Interviewer: The target is a YCII-related domain-containing protein from Micrococcales, possibly just one domain of it.

Target sequence: MTTYLVLLAGAENEWSDADPADRARWHQEHLTFGRVVGDAILGGEALAGVDTATTLRRRTGTVQLTDGPFAETAEQIGGFYLIEATDLDQVVTWCALLPEIYSIEIRPCIQLEGPEA

Starting minibinder: SNLREFKDELLRRMEKLLKEVEDPDFIQVVRVFILYAQGKISKKSLKSVVEEALEDFPDEDDIDFFRELLEEVEEA

Computed backbone of the complex, before any changes:
């Protein structure tokens, strides 16, 4: 079993401008996904819009705090799941149940250990 | 016919259904078959996910349709 981070991305205007019927359909697709995946879902959240994001950068030796996401792309992360699965094939198959409007990035998690003695 | 020909025809059938059907429950399952037809998921995963999704499916004729389609996949 491996834990996977599933990132749901899309153009934010597609979500905000959608008809109520589309939003209802997308909600139902999420509900079916949740029932089928079941206890393998370890966590997940819908995220507020990217206009609520804040980016903190300190690599240059100065603190920079800017509004917005750290990446400026056509697609923005709007939600995520944390899922336990046997392999990627299983995760991809489950994710086919999710709304087609999303671009879905699936990344296996690794276990990090602290400094060795 | 061989597996590649089966998958090509399956993809064509599923894409046609996406244009003709508006029922979101039906469409949701069609999308899983499309991934299988494209070679993106295994037969085992397709069967497992579709059978689970069908347990709460509202229309018995649609359940029968998809179960028959799974049988076609098994025989391919």
């Amino acid at each position: 079993m491996t834990t996977y981070l599933v990132l749901l991305a899309g153009a934010e205007n597609e979500w905000s401008d959608a008809d109520p019927a589309d939003r209802a359909r997308w909600h139902q697709e999420h509900l079916t996904f949740g029932r089928v995946v079941g206890d393998a879902i370890l966590g997940g959240e819908a995220l507020a819009g990217v206009d609520t994001a804040t980016t903190l950068r300190r690599r240059t030796g100065t603190v920079q705090l800017t509004d917005g996401p750290f990446a400026e792309t056509a697609e923005q992360i709007g939600g995520f799941y944390l899922i336990e699965a046997t392999d990627l094939d299983q995760v991809v198959t489950w994710c086919a149940l999710l709304p087609e409007i999303y671009s879905i990035e699936i990344r296996p998690c690794i276990q990090l250990e602290g400094p060795e003695a | 016919s061989n597996l590649r020909e089966f998958k090509d025809e399956l993809l064509r059938r599923m894409e046609k259904l996406l244009k003709e059907v508006e029922d979101p429950d039906f469409i949701q399952v069609v999308r899983v078959f499309i991934l299988y037809a494209q070679g993106k998921i295994s037969k085992k995963s397709l069967k497992s996910v579709v059978e689970e999704a069908l347990e709460d499916f509202p229309d018995e004729d649609d359940i029968d349709f998809f179960r028959e389609l799974l049988e076609e996949v098994e025989e391919a």

Designer: All structures and binding outcomes here are computed, with no affinity measurements behind them.

Interviewer: What happens with A53F? The binder's Ala53, in helix 3, only grazes the target's Val36.

Designer: Predicted affinity decreases, and the mutant has no reliable pose. There is probably too little room for a ring where the methyl group sits. The starting design remains the incumbent, the design each new mutant is built on and compared with.

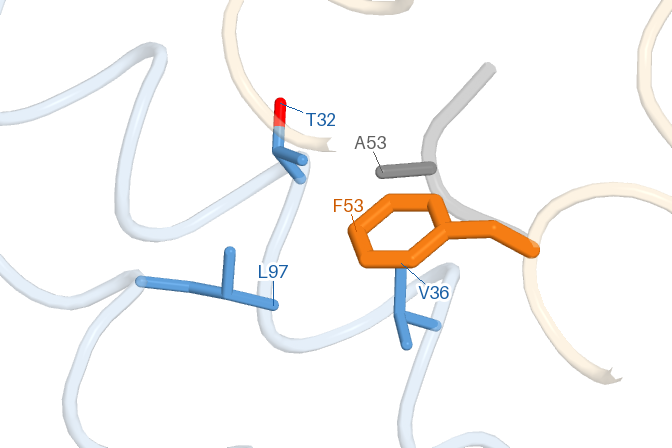
A53F beside the target's Thr32, Val36 and Leu97, with the old side chain gray, the new one orange and target residues blue. Each close-up shows one of several predicted models, with close polar atoms joined by dashes; some don't hold up in repeat predictions, and the text doesn't count them.

Interviewer: And Q28N? The binder's Gln28, in helix 2, hydrogen-bonds to the target's Thr32 and to the backbone of Glu29 and Leu97, while packing against these residues.

Designer: That is a large predicted loss, with no convincing placement on the target. Asparagine keeps the amide but is one carbon shorter, so it likely cannot reach the same partners.

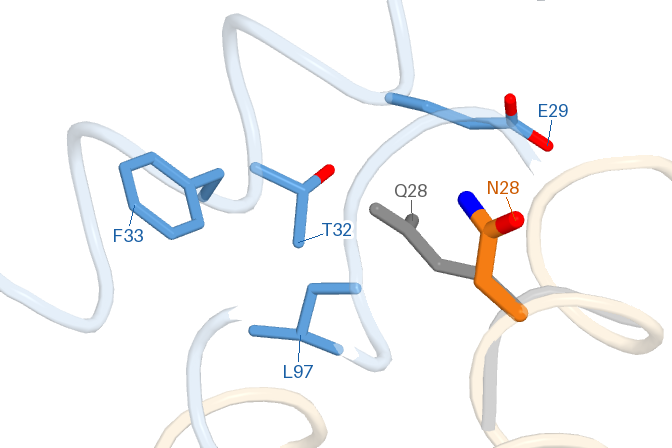
Q28N laid onto the earlier design's pose, with the target's Glu29, Thr32, Phe33 and Leu97.

Interviewer: What about L18K? Leu18, in the binder's helix 1, has no lasting contact with the target.

Designer: Predicted affinity increases greatly, and this mutant becomes the incumbent. Lys18 forms a salt bridge with Glu100 in a target loop, and the binder's Arg31 gains a hydrogen bond to the backbone of the target's Leu97. A long, positive side chain seems to turn an unused position into an anchor.

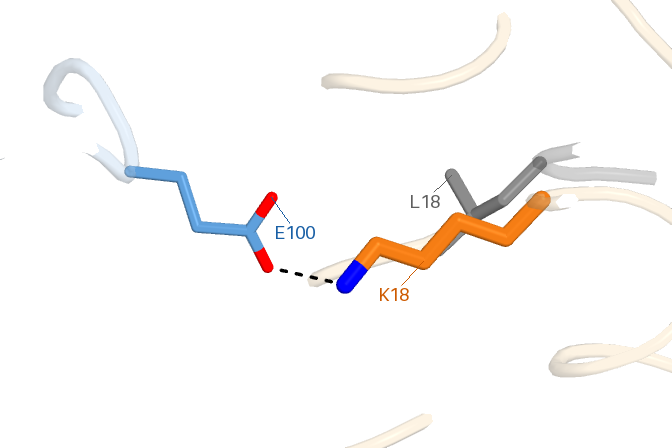
L18K with the target's Glu100.

Interviewer: How does Q28F fare? In this incumbent, the binder's Gln28 still bonds to the backbone of the target's Glu29 and Leu97 and lies against Thr32.

Designer: It is predicted to be very harmful, and the binding pose becomes uncertain. Phenylalanine cannot replace the amide's hydrogen bonds, and its bulk may add crowding.

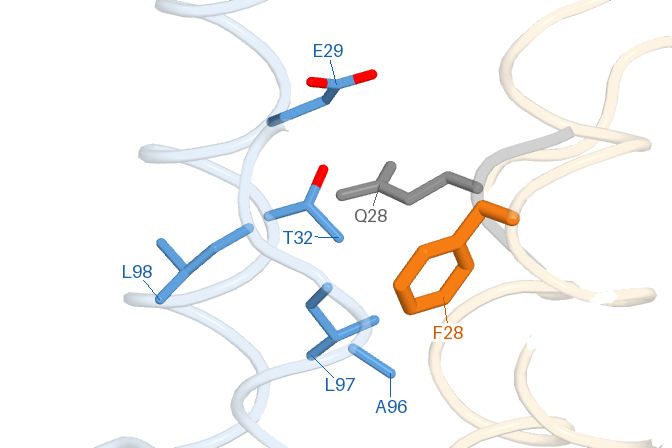
Q28F among the target's Glu29, Thr32, Ala96, Leu97 and Leu98.

Interviewer: Take L35N. Leu35, in the binder's helix 2, rests on the target's Ala96.

Designer: Predicted affinity falls sharply, and no dependable pose emerges. Alanine's methyl group offers an amide nothing to bond with, so this spot probably needs a nonpolar partner.

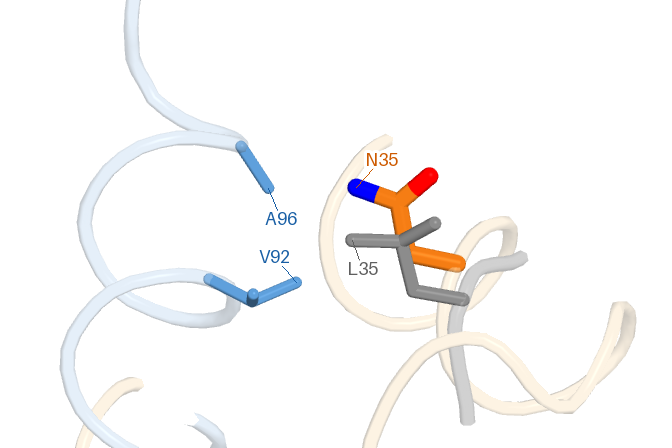
L35N near the target's Val92 and Ala96.

Interviewer: What does D56L do? Asp56, in a binder loop, lies against the target's Arg35 and makes a salt bridge with it.

Designer: It is predicted to be harmless, with no real gain either, so the incumbent stays. Leu56 still packs against that arginine. The salt bridge may be worth little because water competes for the charges, or the leucine's packing may compensate.

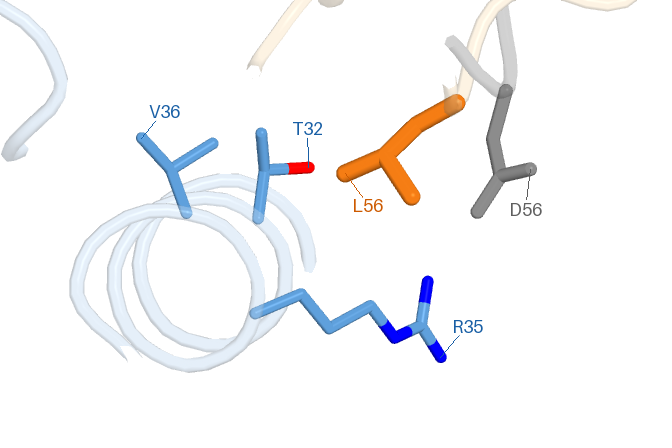
D56L with the target's Thr32, Arg35 and Val36.

Interviewer: And R31I? Arg31, in the binder's helix 2, forms a salt bridge with the target's Glu29, touches Glu100, and hydrogen-bonds to the backbone of Ala96, Leu97 and Leu98.

Designer: A large predicted loss follows, and the complex cannot be modelled with confidence. Arginine can donate hydrogen bonds to carbonyls left exposed at the end of a target helix while pairing with a nearby acid. Isoleucine does neither, which likely explains the drop.

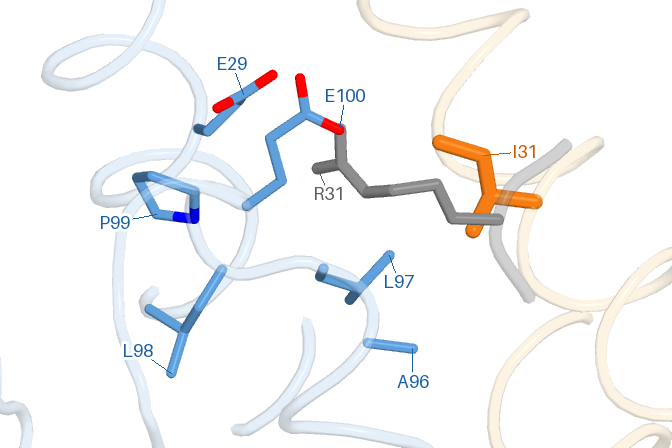
R31I beside the target's Glu29 and the stretch from Ala96 to Glu100.

Interviewer: What about L35F, again replacing the binder leucine that sits on the target's Ala96?

Designer: That is predicted to be harmful, though less so than asparagine. Phe35 touches the target's Val92 as well as Ala96, so more contact does not guarantee a better fit. The ring has suitable nonpolar chemistry but is perhaps too bulky.

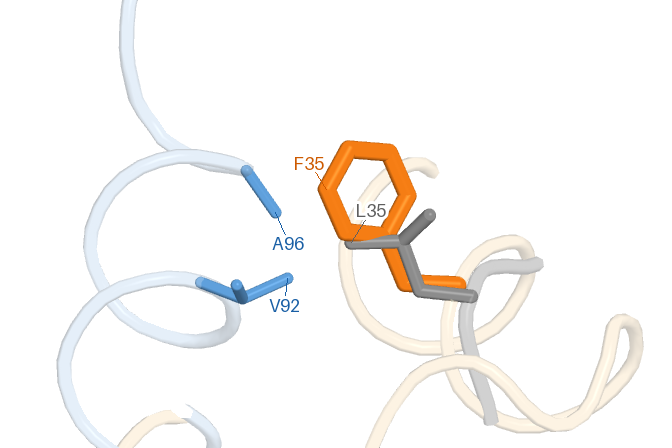
L35F with the target's Val92 and Ala96.

Interviewer: How about V32S? Val32, in the binder's helix 2, also packs against the target's Ala96.

Designer: Predicted affinity decreases steeply, leaving no trustworthy pose. Serine is smaller and polar, so it probably leaves a gap and puts a hydroxyl in a hydrophobic patch.

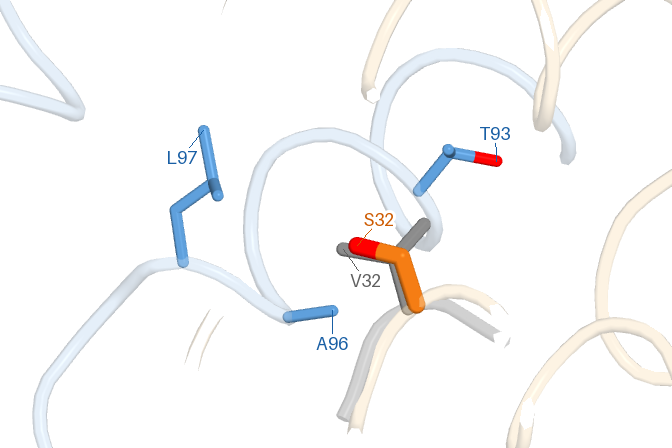
V32S laid onto the earlier design's pose, with the target's Thr93, Ala96 and Leu97.

Interviewer: What comes of E52A? Glu52, in the binder's helix 3, leans on the target's Val36, and its backbone hydrogen-bonds to the target's Arg35.

Designer: It is predicted to be helpful, and it joins Lys18 in the incumbent. Ala52 keeps the same contacts, so they don't explain the gain. Alanine may sit more comfortably than a charged group beside valine, or its preference for helices may steady the binder.

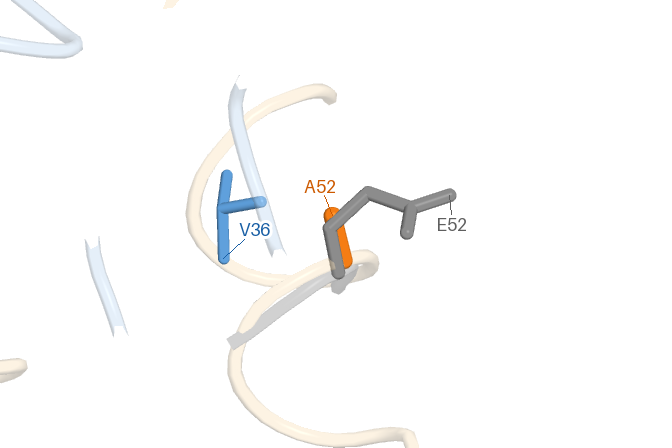
E52A next to the target's Val36.

Interviewer: And V49F? Val49, in the binder's helix 3, nestles against the target's Thr93 and Leu97.

Designer: The predicted loss is large, and the mutant finds no clear pose. A space that suits valine is probably too tight for a phenyl ring.

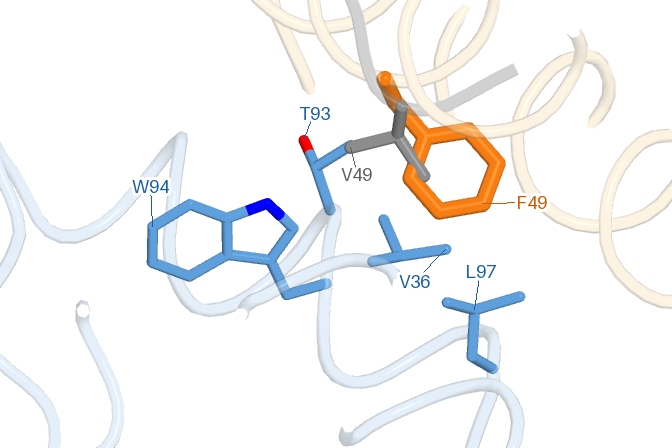
V49F among the target's Val36, Thr93, Trp94 and Leu97.

Interviewer: What about V49T, at the same spot against the target's Thr93 and Leu97?

Designer: Predicted affinity increases, and the swap is carried forward. Thr49 keeps those contacts and adds the target's Trp94, while the binder's Val32 shifts from the target's Ala96 to Leu97. Threonine has nearly valine's shape, so it may fit where phenylalanine cannot and let the packing settle. No hydrogen bond from its hydroxyl to the target appears.

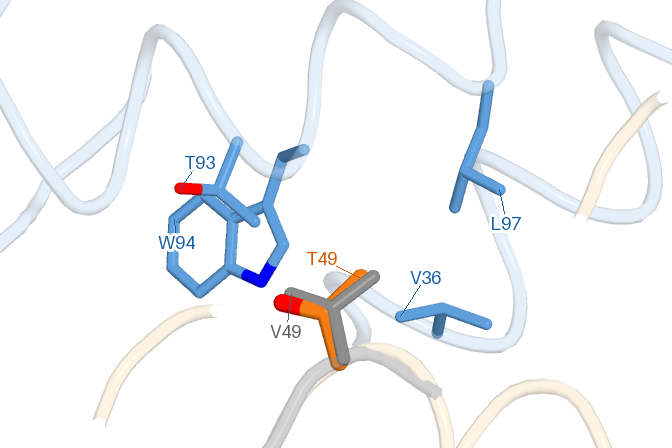
V49T among the target's Val36, Thr93, Trp94 and Leu97.

Interviewer: How does D56P turn out? The binder's Asp56 still packs and pairs its charge with the target's Arg35.

Designer: Predicted affinity is essentially unchanged, and the swap is not kept. Pro56 touches the arginine without a salt bridge, as leucine does. Together they suggest that this loop position needs no negative charge.

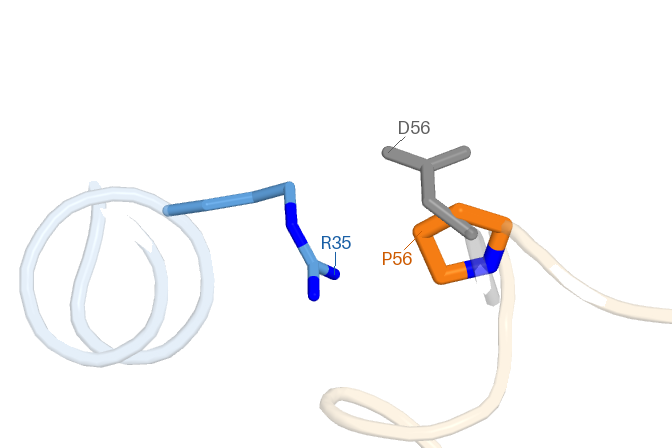
D56P beside the target's Arg35.

Interviewer: And L35V, shortening the binder side chain that lies on the target's Ala96?

Designer: It is predicted to be harmless, but the incumbent keeps leucine. Val35 only brushes the target's Val92 and Ala96. The binder's Val32 regains Ala96, while its Arg31 loses the backbone bonds to Ala96 and Leu97. These shifts may offset each other. With asparagine and phenylalanine in mind, position 35 seems to prefer a nonpolar side chain of modest size.

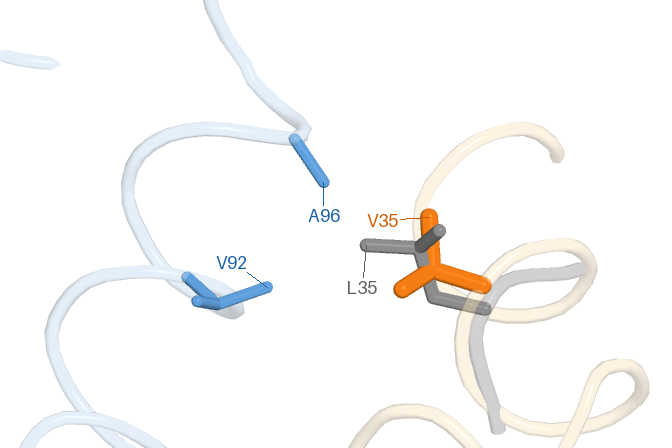
L35V with the target's Val92 and Ala96.

Interviewer: What happens with S45Y? Ser45, in the binder's helix 3, hydrogen-bonds to the target's Asp89 and touches Thr93.

Designer: The result is a predicted loss. Tyr45 bonds to the target's Asp87 instead and packs against Asp87, Asp89, Gln90 and Thr93. Meanwhile the binder's Ser42 loses its hydrogen bonds to Asp89, and its Ile41 comes off the target's Val92. The big ring likely pushes that binder loop away, costing more than it adds.

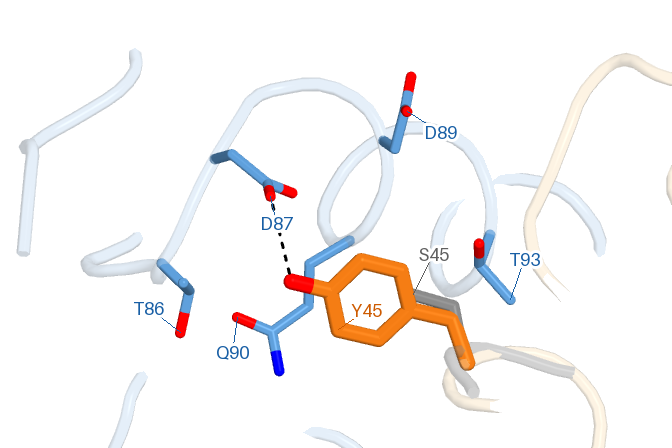
S45Y with the target's Thr86, Asp87, Asp89, Gln90 and Thr93.

Interviewer: What does Q28N do in the present incumbent? The binder's Gln28 retains its bonds to the backbone of the target's Glu29 and Leu97, and its contact with Thr32.

Designer: Again it is predicted to be very harmful, with no credible pose. The gains elsewhere do not rescue it. Given the phenylalanine result too, the site appears to need both the amide and glutamine's reach.

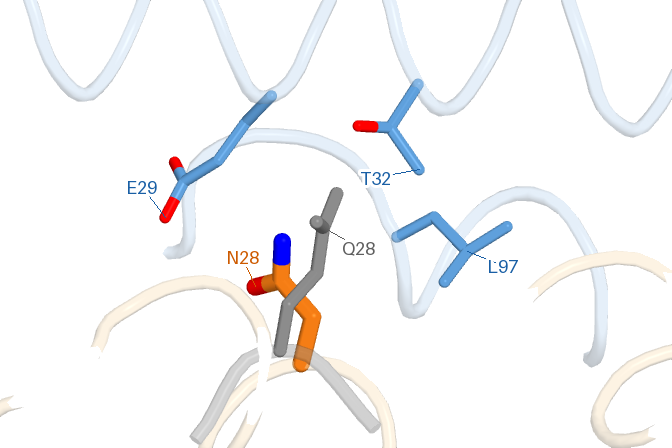
Q28N with the target's Glu29, Thr32 and Leu97.

Interviewer: And I41V? Ile41, in a binder loop, lies against the target's Val92 and Thr93.

Designer: Predicted affinity holds about level, so isoleucine stays. Val41 keeps the same partners, the binder's Val32 picks up the target's Ala96, and its Leu35 picks up Val92. The missing carbon seems dispensable, perhaps because these neighbours close in.

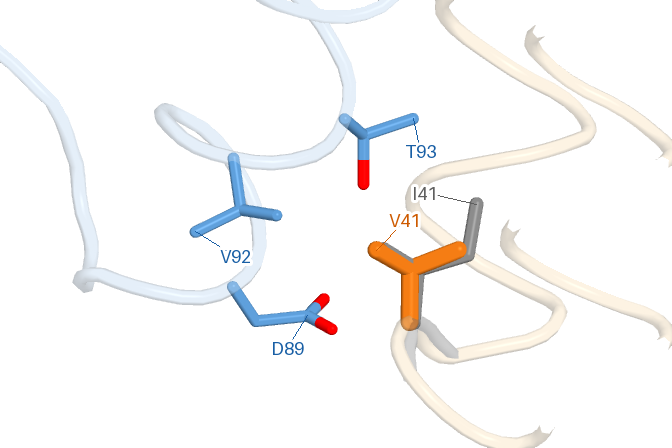
I41V near the target's Asp89, Val92 and Thr93.

Interviewer: What about R12K? Arg12, in the binder's helix 1, makes no consistent contact with the target.

Designer: It is predicted to be neutral and is not adopted. Lys12 also stays clear of the target and keeps the positive charge, so the interface probably feels little difference.

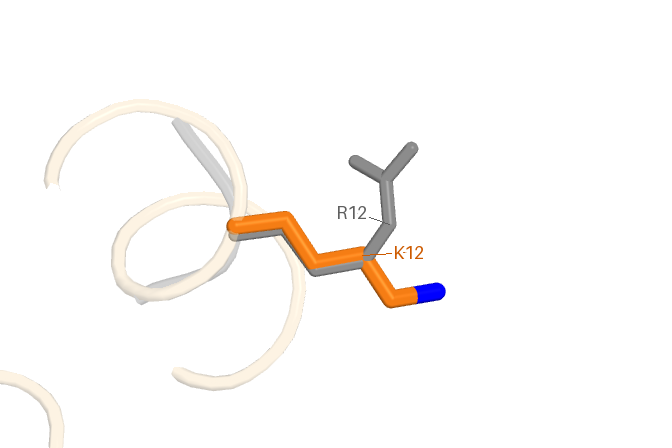
R12K, with no target residue close enough to be drawn.

Interviewer: Which design is best overall?

Designer: The incumbent carrying L18K+V49T+E52A. Its predicted affinity is far above that of the start, and its interface is modelled with confidence.

Final sequence: SNLREFKDELLRRMEKLKKEVEDPDFIQVVRVFILYAQGKISKKSLKSTVEAALEDFPDEDDIDFFRELLEEVEEA

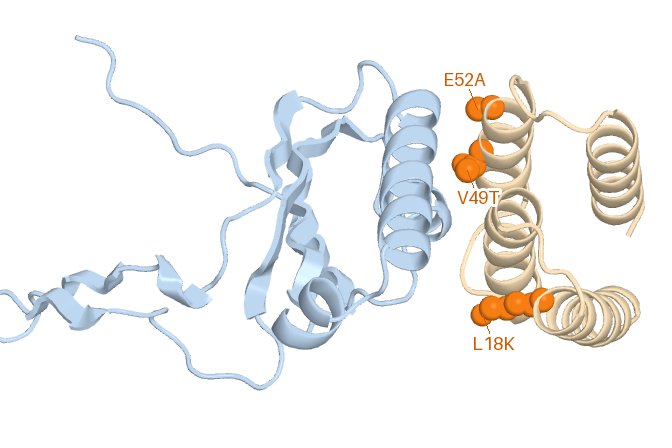
The whole final complex, with the target pale blue, the binder pale orange and the side chains changed by L18K+V49T+E52A as orange spheres.

Interviewer: So what does this target want from a binder?

Designer: The predictions favor polar anchors around a snug, mostly nonpolar patch. The binder's Gln28 reaches the target backbone at Glu29 and Leu97. Its Arg31 bonds to the backbone from Ala96 to Leu98 and pairs with Glu29 and Glu100, and its Lys18 supplies further positive charge for Glu100.

Against the target's Val92, Thr93, Ala96 and Leu97, they favor compact binder side chains: valine at 32, leucine or valine at 35, isoleucine or valine at 41, and threonine at 49. Alanine suits binder positions 52 and 53, near the target's Val36, and a small serine at 45 lets both it and Ser42 bond to the target's Asp89. Binder positions 12 and 56 tolerate the swaps tried.

The predictions argue against shortening Gln28, replacing it or Arg31 with a hydrophobic residue, putting serine at 32 or asparagine at 35, and placing aromatic rings at binder positions 35, 45, 49 or 53.